Designing an antibody against trehalose synthase

The target is a stretch of trehalose synthase from Klebsiella pneumoniae, possibly a single domain of the enzyme. The site of interest combines several beta strands with neighboring loops, and mixes aromatic, aliphatic and polar side chains.

Target sequence: MFGRGDFEVLEVKNPSVFAFVRSSAEEVVLVVNNLSRFSQPAALELGRFAGKVPIELVGRVPFPSIETQPYPLALGPHGFYWFRLEESA

The binder is an antibody Fv, starting from these chains: VH: EVQLVESGGGLVQPGGSLRLSCAASGFTYSYIDAHWVRQAPGQGLEWVAYIGTLIGITSYADSVKGRFTISADTSKNTAYLQMNSLRAEDTAVYYCARNEFRRREGGIYGSPGYWGQGTLVTVSS VL: DIQMTQSPSSLSASVGDRVTITCRASQSGSLYLAWYQQKPGKAPKLLIYSIDLLESGVPSRFSGSRSGTDFTLTISSLQPEDFATYYCQQSESPFSSLTFGQGTKVEIK

Residues are numbered sequentially along each chain, not by an antibody convention. Every structure and binding outcome here comes from computation, and none from experiment. Each mutant is compared with the working design, the best so far. Initially that is the starting antibody, which has no reliably modelled pose on the target.

1. Heavy-chain Ile55, in CDR-H2, changes to Val. Its original contacts are unknown. Predicted binding is essentially unchanged. The valine rests against target Phe20, but trimming one methyl group brings no clear benefit, so the isoleucine stays.

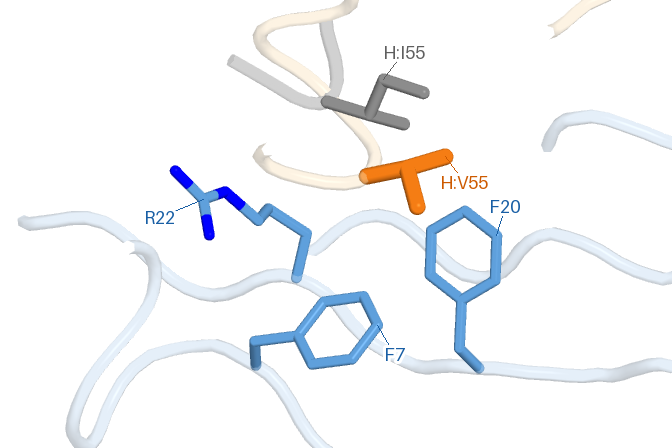
Heavy-chain Ile55 to Val near target Phe7, Phe20 and Arg22, with the old side chain gray, the new one orange and target residues blue. In every panel, a dashed line is a polar contact in that particular model; the text goes by what most predictions agree on, which may be fewer bonds.

2. Two changes come together in heavy-chain CDR-H3, Phe101 to Pro and Tyr109 to Phe, neither at a residue with known contacts. The mutant is predicted to bind worse. It removes a ring at one position and a hydroxyl at the other, but without a dependable pose neither can be blamed.

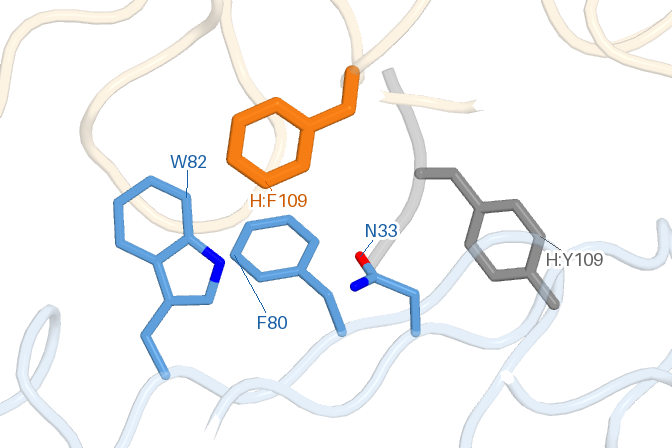
Heavy-chain Tyr109 to Phe near target Asn33, Phe80 and Trp82, with the old binder overlaid on the new pose.

3. Heavy-chain Leu54 in CDR-H2 and Phe101 in CDR-H3, both without established partners, each change to Ile. Predicted binding is reduced. Both positions stay hydrophobic while changing shape, and the placement remains too uncertain to explain the loss.

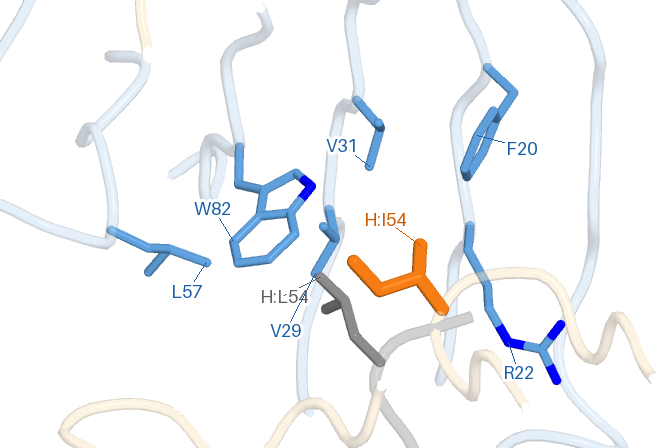
Heavy-chain Leu54 to Ile among target Phe20, Val29, Val31 and Trp82.

4. Heavy-chain Leu54 to Met is paired with heavy-chain Tyr109 to His, again with no original contacts to go on. The pair is predicted to bind worse. Neither the flexible methionine nor the smaller, more polar ring settles the antibody into place.

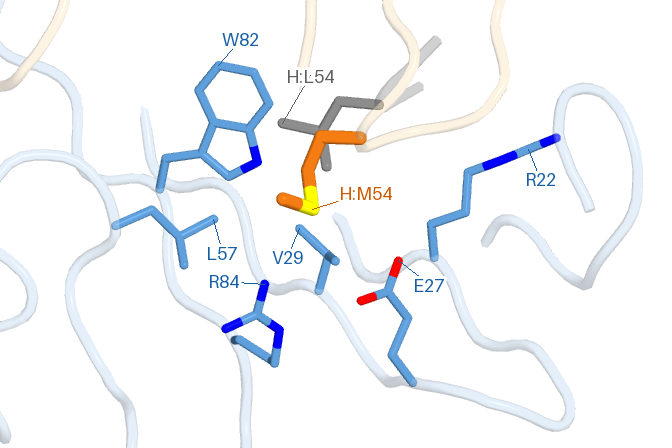
Heavy-chain Leu54 to Met near target Arg22, Val29, Leu57 and Trp82.

5. Heavy-chain Tyr109, its partners still unknown, changes alone to Ser. Predicted binding is reduced. Serine keeps a hydroxyl but gives up the ring, so the ring may matter, although no trustworthy pose shows how.

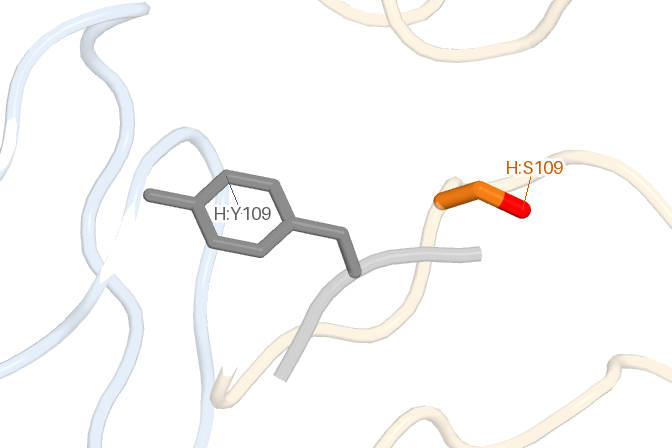
Heavy-chain Tyr109 to Ser, with the old binder overlaid on the new pose and no target residue close enough to draw.

6. The same heavy-chain Tyr109 changes to the larger Trp. This mutant is also predicted to bind worse, and its pose is unresolved. An aromatic ring alone is apparently not enough, and tyrosine's particular size and hydroxyl may suit the position. The starting antibody remains the working design.

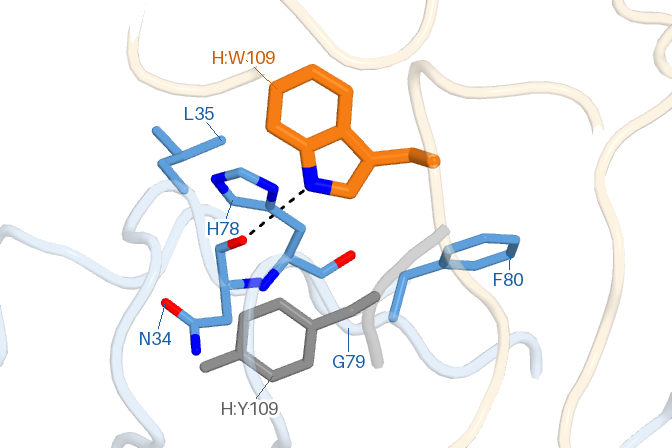
Heavy-chain Tyr109 to Trp near target His78, Gly79 and Phe80, with the old binder overlaid on the new pose.

7. In light-chain CDR-L3, Pro94 changes to Tyr and Phe95 to Leu, neither having known contacts. Predicted binding is improved, and the antibody now has a credible pose. Light-chain Tyr94 hydrogen-bonds to target Asn33 and Trp82 and packs against Phe80 and Trp82, while light-chain Leu95 makes no lasting contact. A ring with a polar tip plausibly suits this aromatic patch, though the two changes are never tested apart. Both enter the working design.

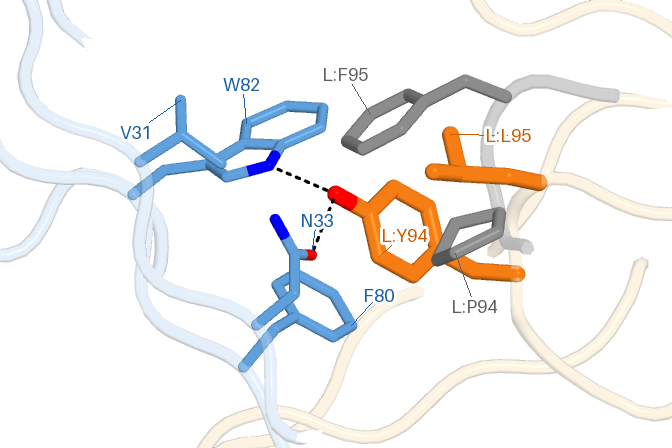
Light-chain Pro94 to Tyr and Phe95 to Leu, with target Val31, Asn33, Phe80 and Trp82.

8. Heavy-chain Ile55, now seen lying against target Phe18 and Phe20, changes to Phe. Predicted binding is sharply reduced, and the pose becomes uncertain. Since the smaller valine was tolerated in the starting antibody, the likely problem is a ring too bulky for the space.

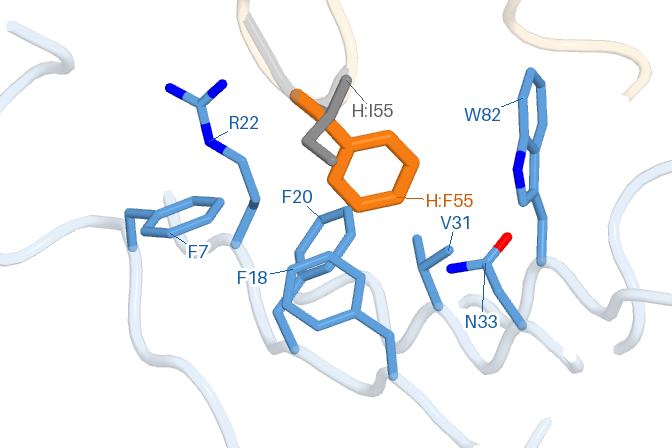
Heavy-chain Ile55 to Phe, overlaid on the earlier pose near target Phe7, Phe18 and Phe20.

9. Light-chain Leu31, which touches target Pro77 from CDR-L1, changes to Asn. The mutant is predicted to bind worse. The asparagine packs on and hydrogen-bonds to target His78, but the backbone of light-chain Glu92 loses its bond to that histidine. Trading one hydrogen bond for another probably fails to repay the lost hydrophobic contact.

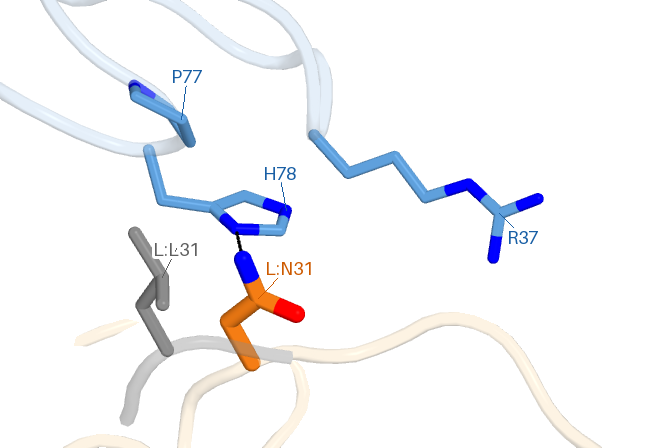
Light-chain Leu31 to Asn beside target Arg37, Pro77 and His78.

10. Heavy-chain Leu54 changes to Asn. The leucine nestles against target Phe20, Val31 and Trp82, and its backbone hydrogen-bonds to Arg22. Predicted binding falls steeply, leaving no reliable pose. An amide is similar in size but probably a poor match for these nonpolar neighbors.

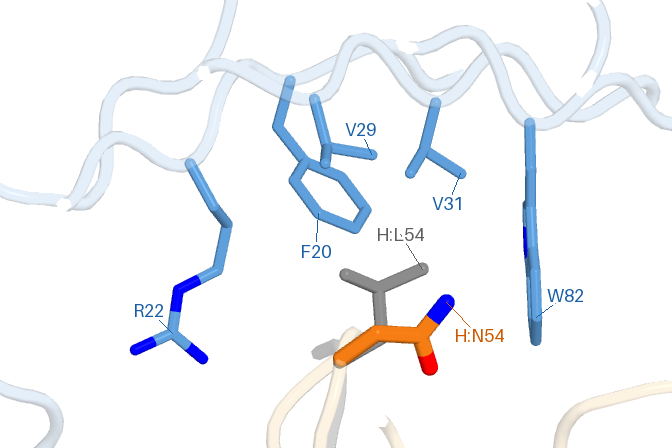
Heavy-chain Leu54 to Asn, overlaid on the earlier pose near target Phe20, Arg22, Val31 and Trp82.

11. In heavy-chain CDR-H3, Arg103 changes to Ile and Ile108 to Met. The arginine lies on target Val61 and Phe63. The isoleucine packs against target Glu56, Val58, Phe80 and Tyr81 and shares a backbone hydrogen bond with Phe80. The mutant is predicted to bind much worse and cannot be placed with confidence. Losing arginine's reach and charge, or reshaping a closely packed side chain, could each be responsible.

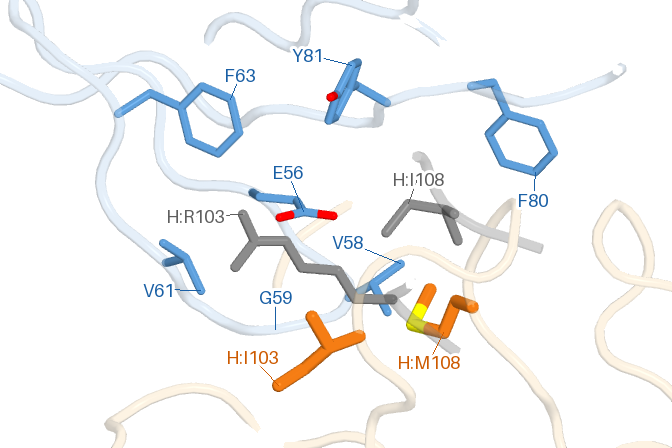
Heavy-chain Arg103 to Ile and Ile108 to Met, with target Glu56, Val58, Val61, Phe63, Phe80 and Tyr81.

12. Heavy-chain Thr28 in CDR-H1 and Thr53 in CDR-H2 both change to Asp. The first only grazes target Arg60, and the second hydrogen-bonds through its backbone to target Arg22. Predicted binding is greatly reduced, with no settled pose. Nearby arginines do not guarantee useful salt bridges, and either carboxylate may be costly to strip of water.

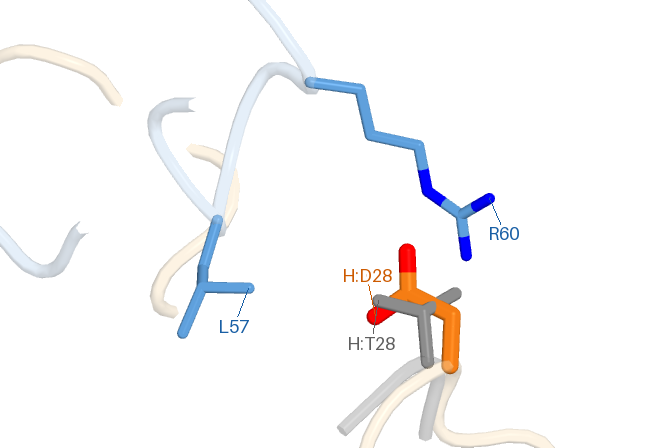
Heavy-chain Thr28 to Asp, overlaid on the earlier pose near target Leu57 and Arg60.

13. Heavy-chain Gly106 in CDR-H3, which bonds backbone to backbone with target Gly76, changes to Met. The mutant is predicted to bind far worse, and its position is unclear. Such a close approach may leave no room for a side chain, or may need a bend that glycine adopts most easily.

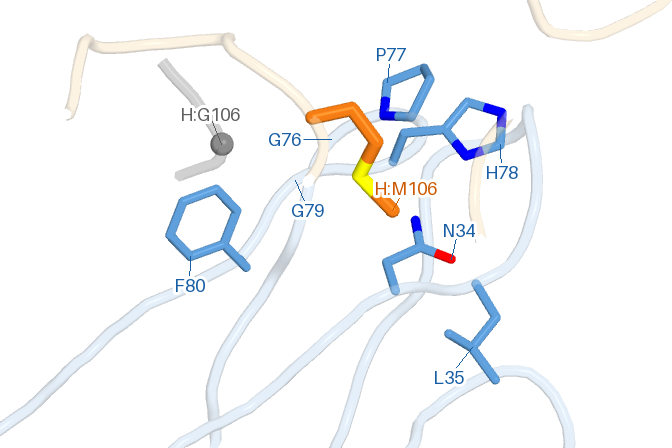
Heavy-chain Gly106 to Met, overlaid on the earlier pose near target Gly76, Pro77, His78 and Gly79.

14. Heavy-chain Arg104 to Gly comes with heavy-chain Ile108 to Thr. The arginine has no stable partner, while the isoleucine sits among target Glu56, Val58, Phe80 and Tyr81. Predicted binding drops heavily and the pose is lost. Threonine offers less packing surface, but the added glycine could also loosen the loop.

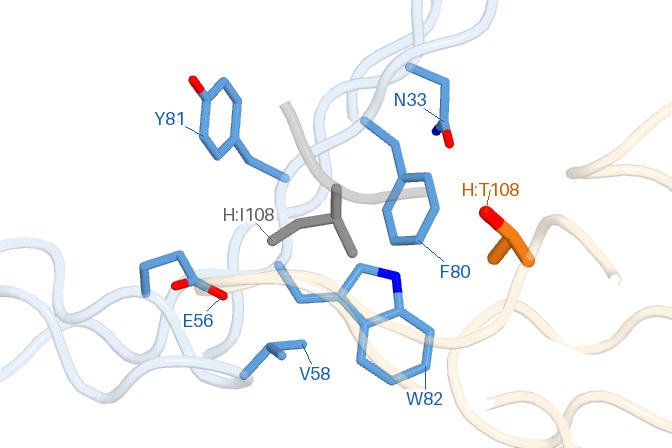
Heavy-chain Ile108 to Thr, overlaid on the earlier pose near target Glu56, Val58, Phe80 and Tyr81.

15. Light-chain Tyr32 in CDR-L1 changes to Ser. The tyrosine leans on target His78 and hydrogen-bonds to its backbone. Predicted binding is reduced, with no dependable pose. Serine is probably too short to supply either contact.

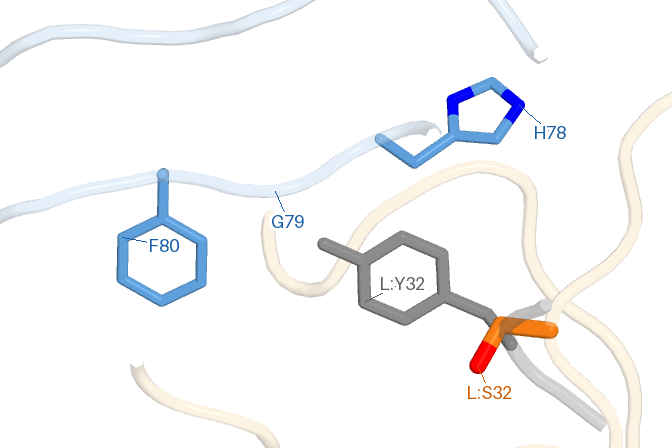
Light-chain Tyr32 to Ser, overlaid on the earlier pose near target His78, Gly79 and Phe80.

16. Heavy-chain Glu100, a CDR-H3 residue with no consistent target contact, changes to Leu. The mutant is predicted to bind better. The leucine has no steady partner either, but heavy-chain Tyr109 gains packing on target Pro77 and His78, while heavy-chain Leu54 slips away from target Phe20. The benefit looks indirect, perhaps because removing the charge lets the loop settle differently. The working design keeps this change.

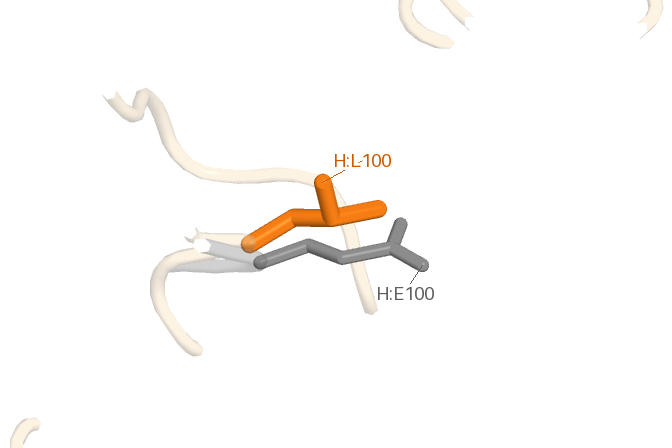
Heavy-chain Glu100 to Leu, with no target residue close enough to draw.

17. Heavy-chain Tyr31 in CDR-H1, which hydrogen-bonds to target Glu27 and packs on target Val29, changes to Lys. Predicted binding is strongly reduced. The lysine forms a salt bridge with Glu27, but the Val29 contact disappears, as does the bond between light-chain Tyr94 and target Trp82. The charge pair seemingly cannot replace a ring that helps seat the antibody.

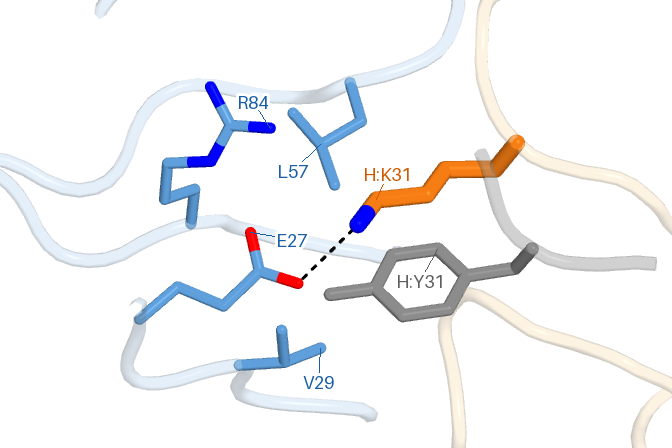
Heavy-chain Tyr31 to Lys near target Glu27, Val29 and Leu57.

18. Heavy-chain Ile108, packed against target Glu56, Val58, Phe80 and Tyr81, changes to Tyr. The mutant is predicted to bind far better. Tyrosine keeps that packing and the backbone bond to Phe80, and adds hydrogen bonds to target Glu56 and the Gly59 backbone. Heavy-chain Tyr29 and Tyr31 gain contact with target Leu57, and Tyr29 with Val58 too, while heavy-chain Arg103 leaves target Val61. The ring likely fills the space while its hydroxyl reaches polar partners that isoleucine cannot use. This change is kept.

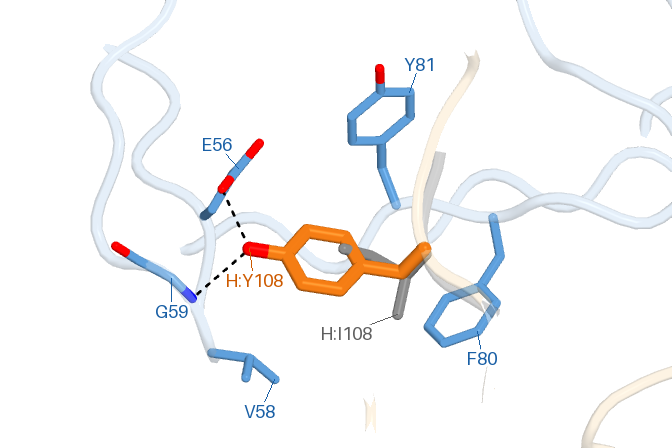
Heavy-chain Ile108 to Tyr among target Glu56, Val58, Gly59, Phe80 and Tyr81.

That mutant is the best design overall, with a confidently modelled interface and far better predicted binding than the start. It carries light-chain Pro94 to Tyr and Phe95 to Leu, and heavy-chain Glu100 to Leu and Ile108 to Tyr.

Final sequences: VH: EVQLVESGGGLVQPGGSLRLSCAASGFTYSYIDAHWVRQAPGQGLEWVAYIGTLIGITSYADSVKGRFTISADTSKNTAYLQMNSLRAEDTAVYYCARNLFRRREGGYYGSPGYWGQGTLVTVSS VL: DIQMTQSPSSLSASVGDRVTITCRASQSGSLYLAWYQQKPGKAPKLLIYSIDLLESGVPSRFSGSRSGTDFTLTISSLQPEDFATYYCQQSESYLSSLTFGQGTKVEIK

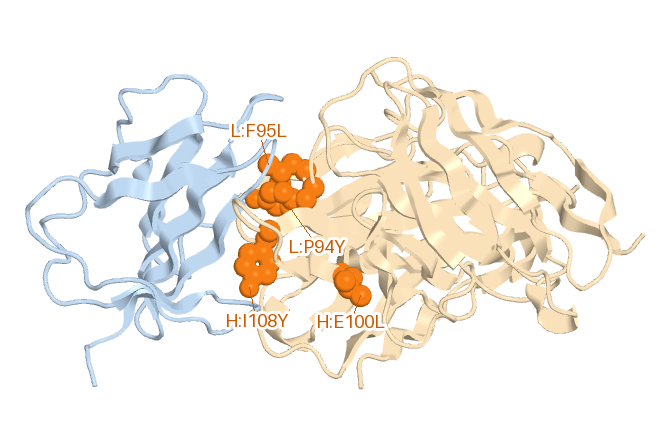
The final complex, with the target pale blue, the binder pale orange and side chains that differ from the start as orange spheres.

The predictions favor rings that both pack and hydrogen-bond. Heavy-chain Tyr108 and light-chain Tyr94 do this around target Phe80, Tyr81 and Trp82, supported by packing from heavy-chain Tyr29 and Phe101 and a salt bridge from heavy-chain Arg103 to target Glu56. Heavy-chain Tyr31 covers target Glu27 and Val29, while heavy-chain Tyr109 and light-chain Tyr32 hold the target loop around His78.

Elsewhere the models favor medium-sized aliphatic side chains: heavy-chain Leu54 against target Val31 and Trp82, heavy-chain Ile55 against target Phe18 and Phe20, and light-chain Leu31 near target Pro77. They also prefer glycine at heavy-chain 106 and leucine over glutamate at heavy-chain 100. They argue against adding bulk at heavy-chain 55 or 106, making the contacting leucines polar, and giving up a well-packed tyrosine for a salt bridge.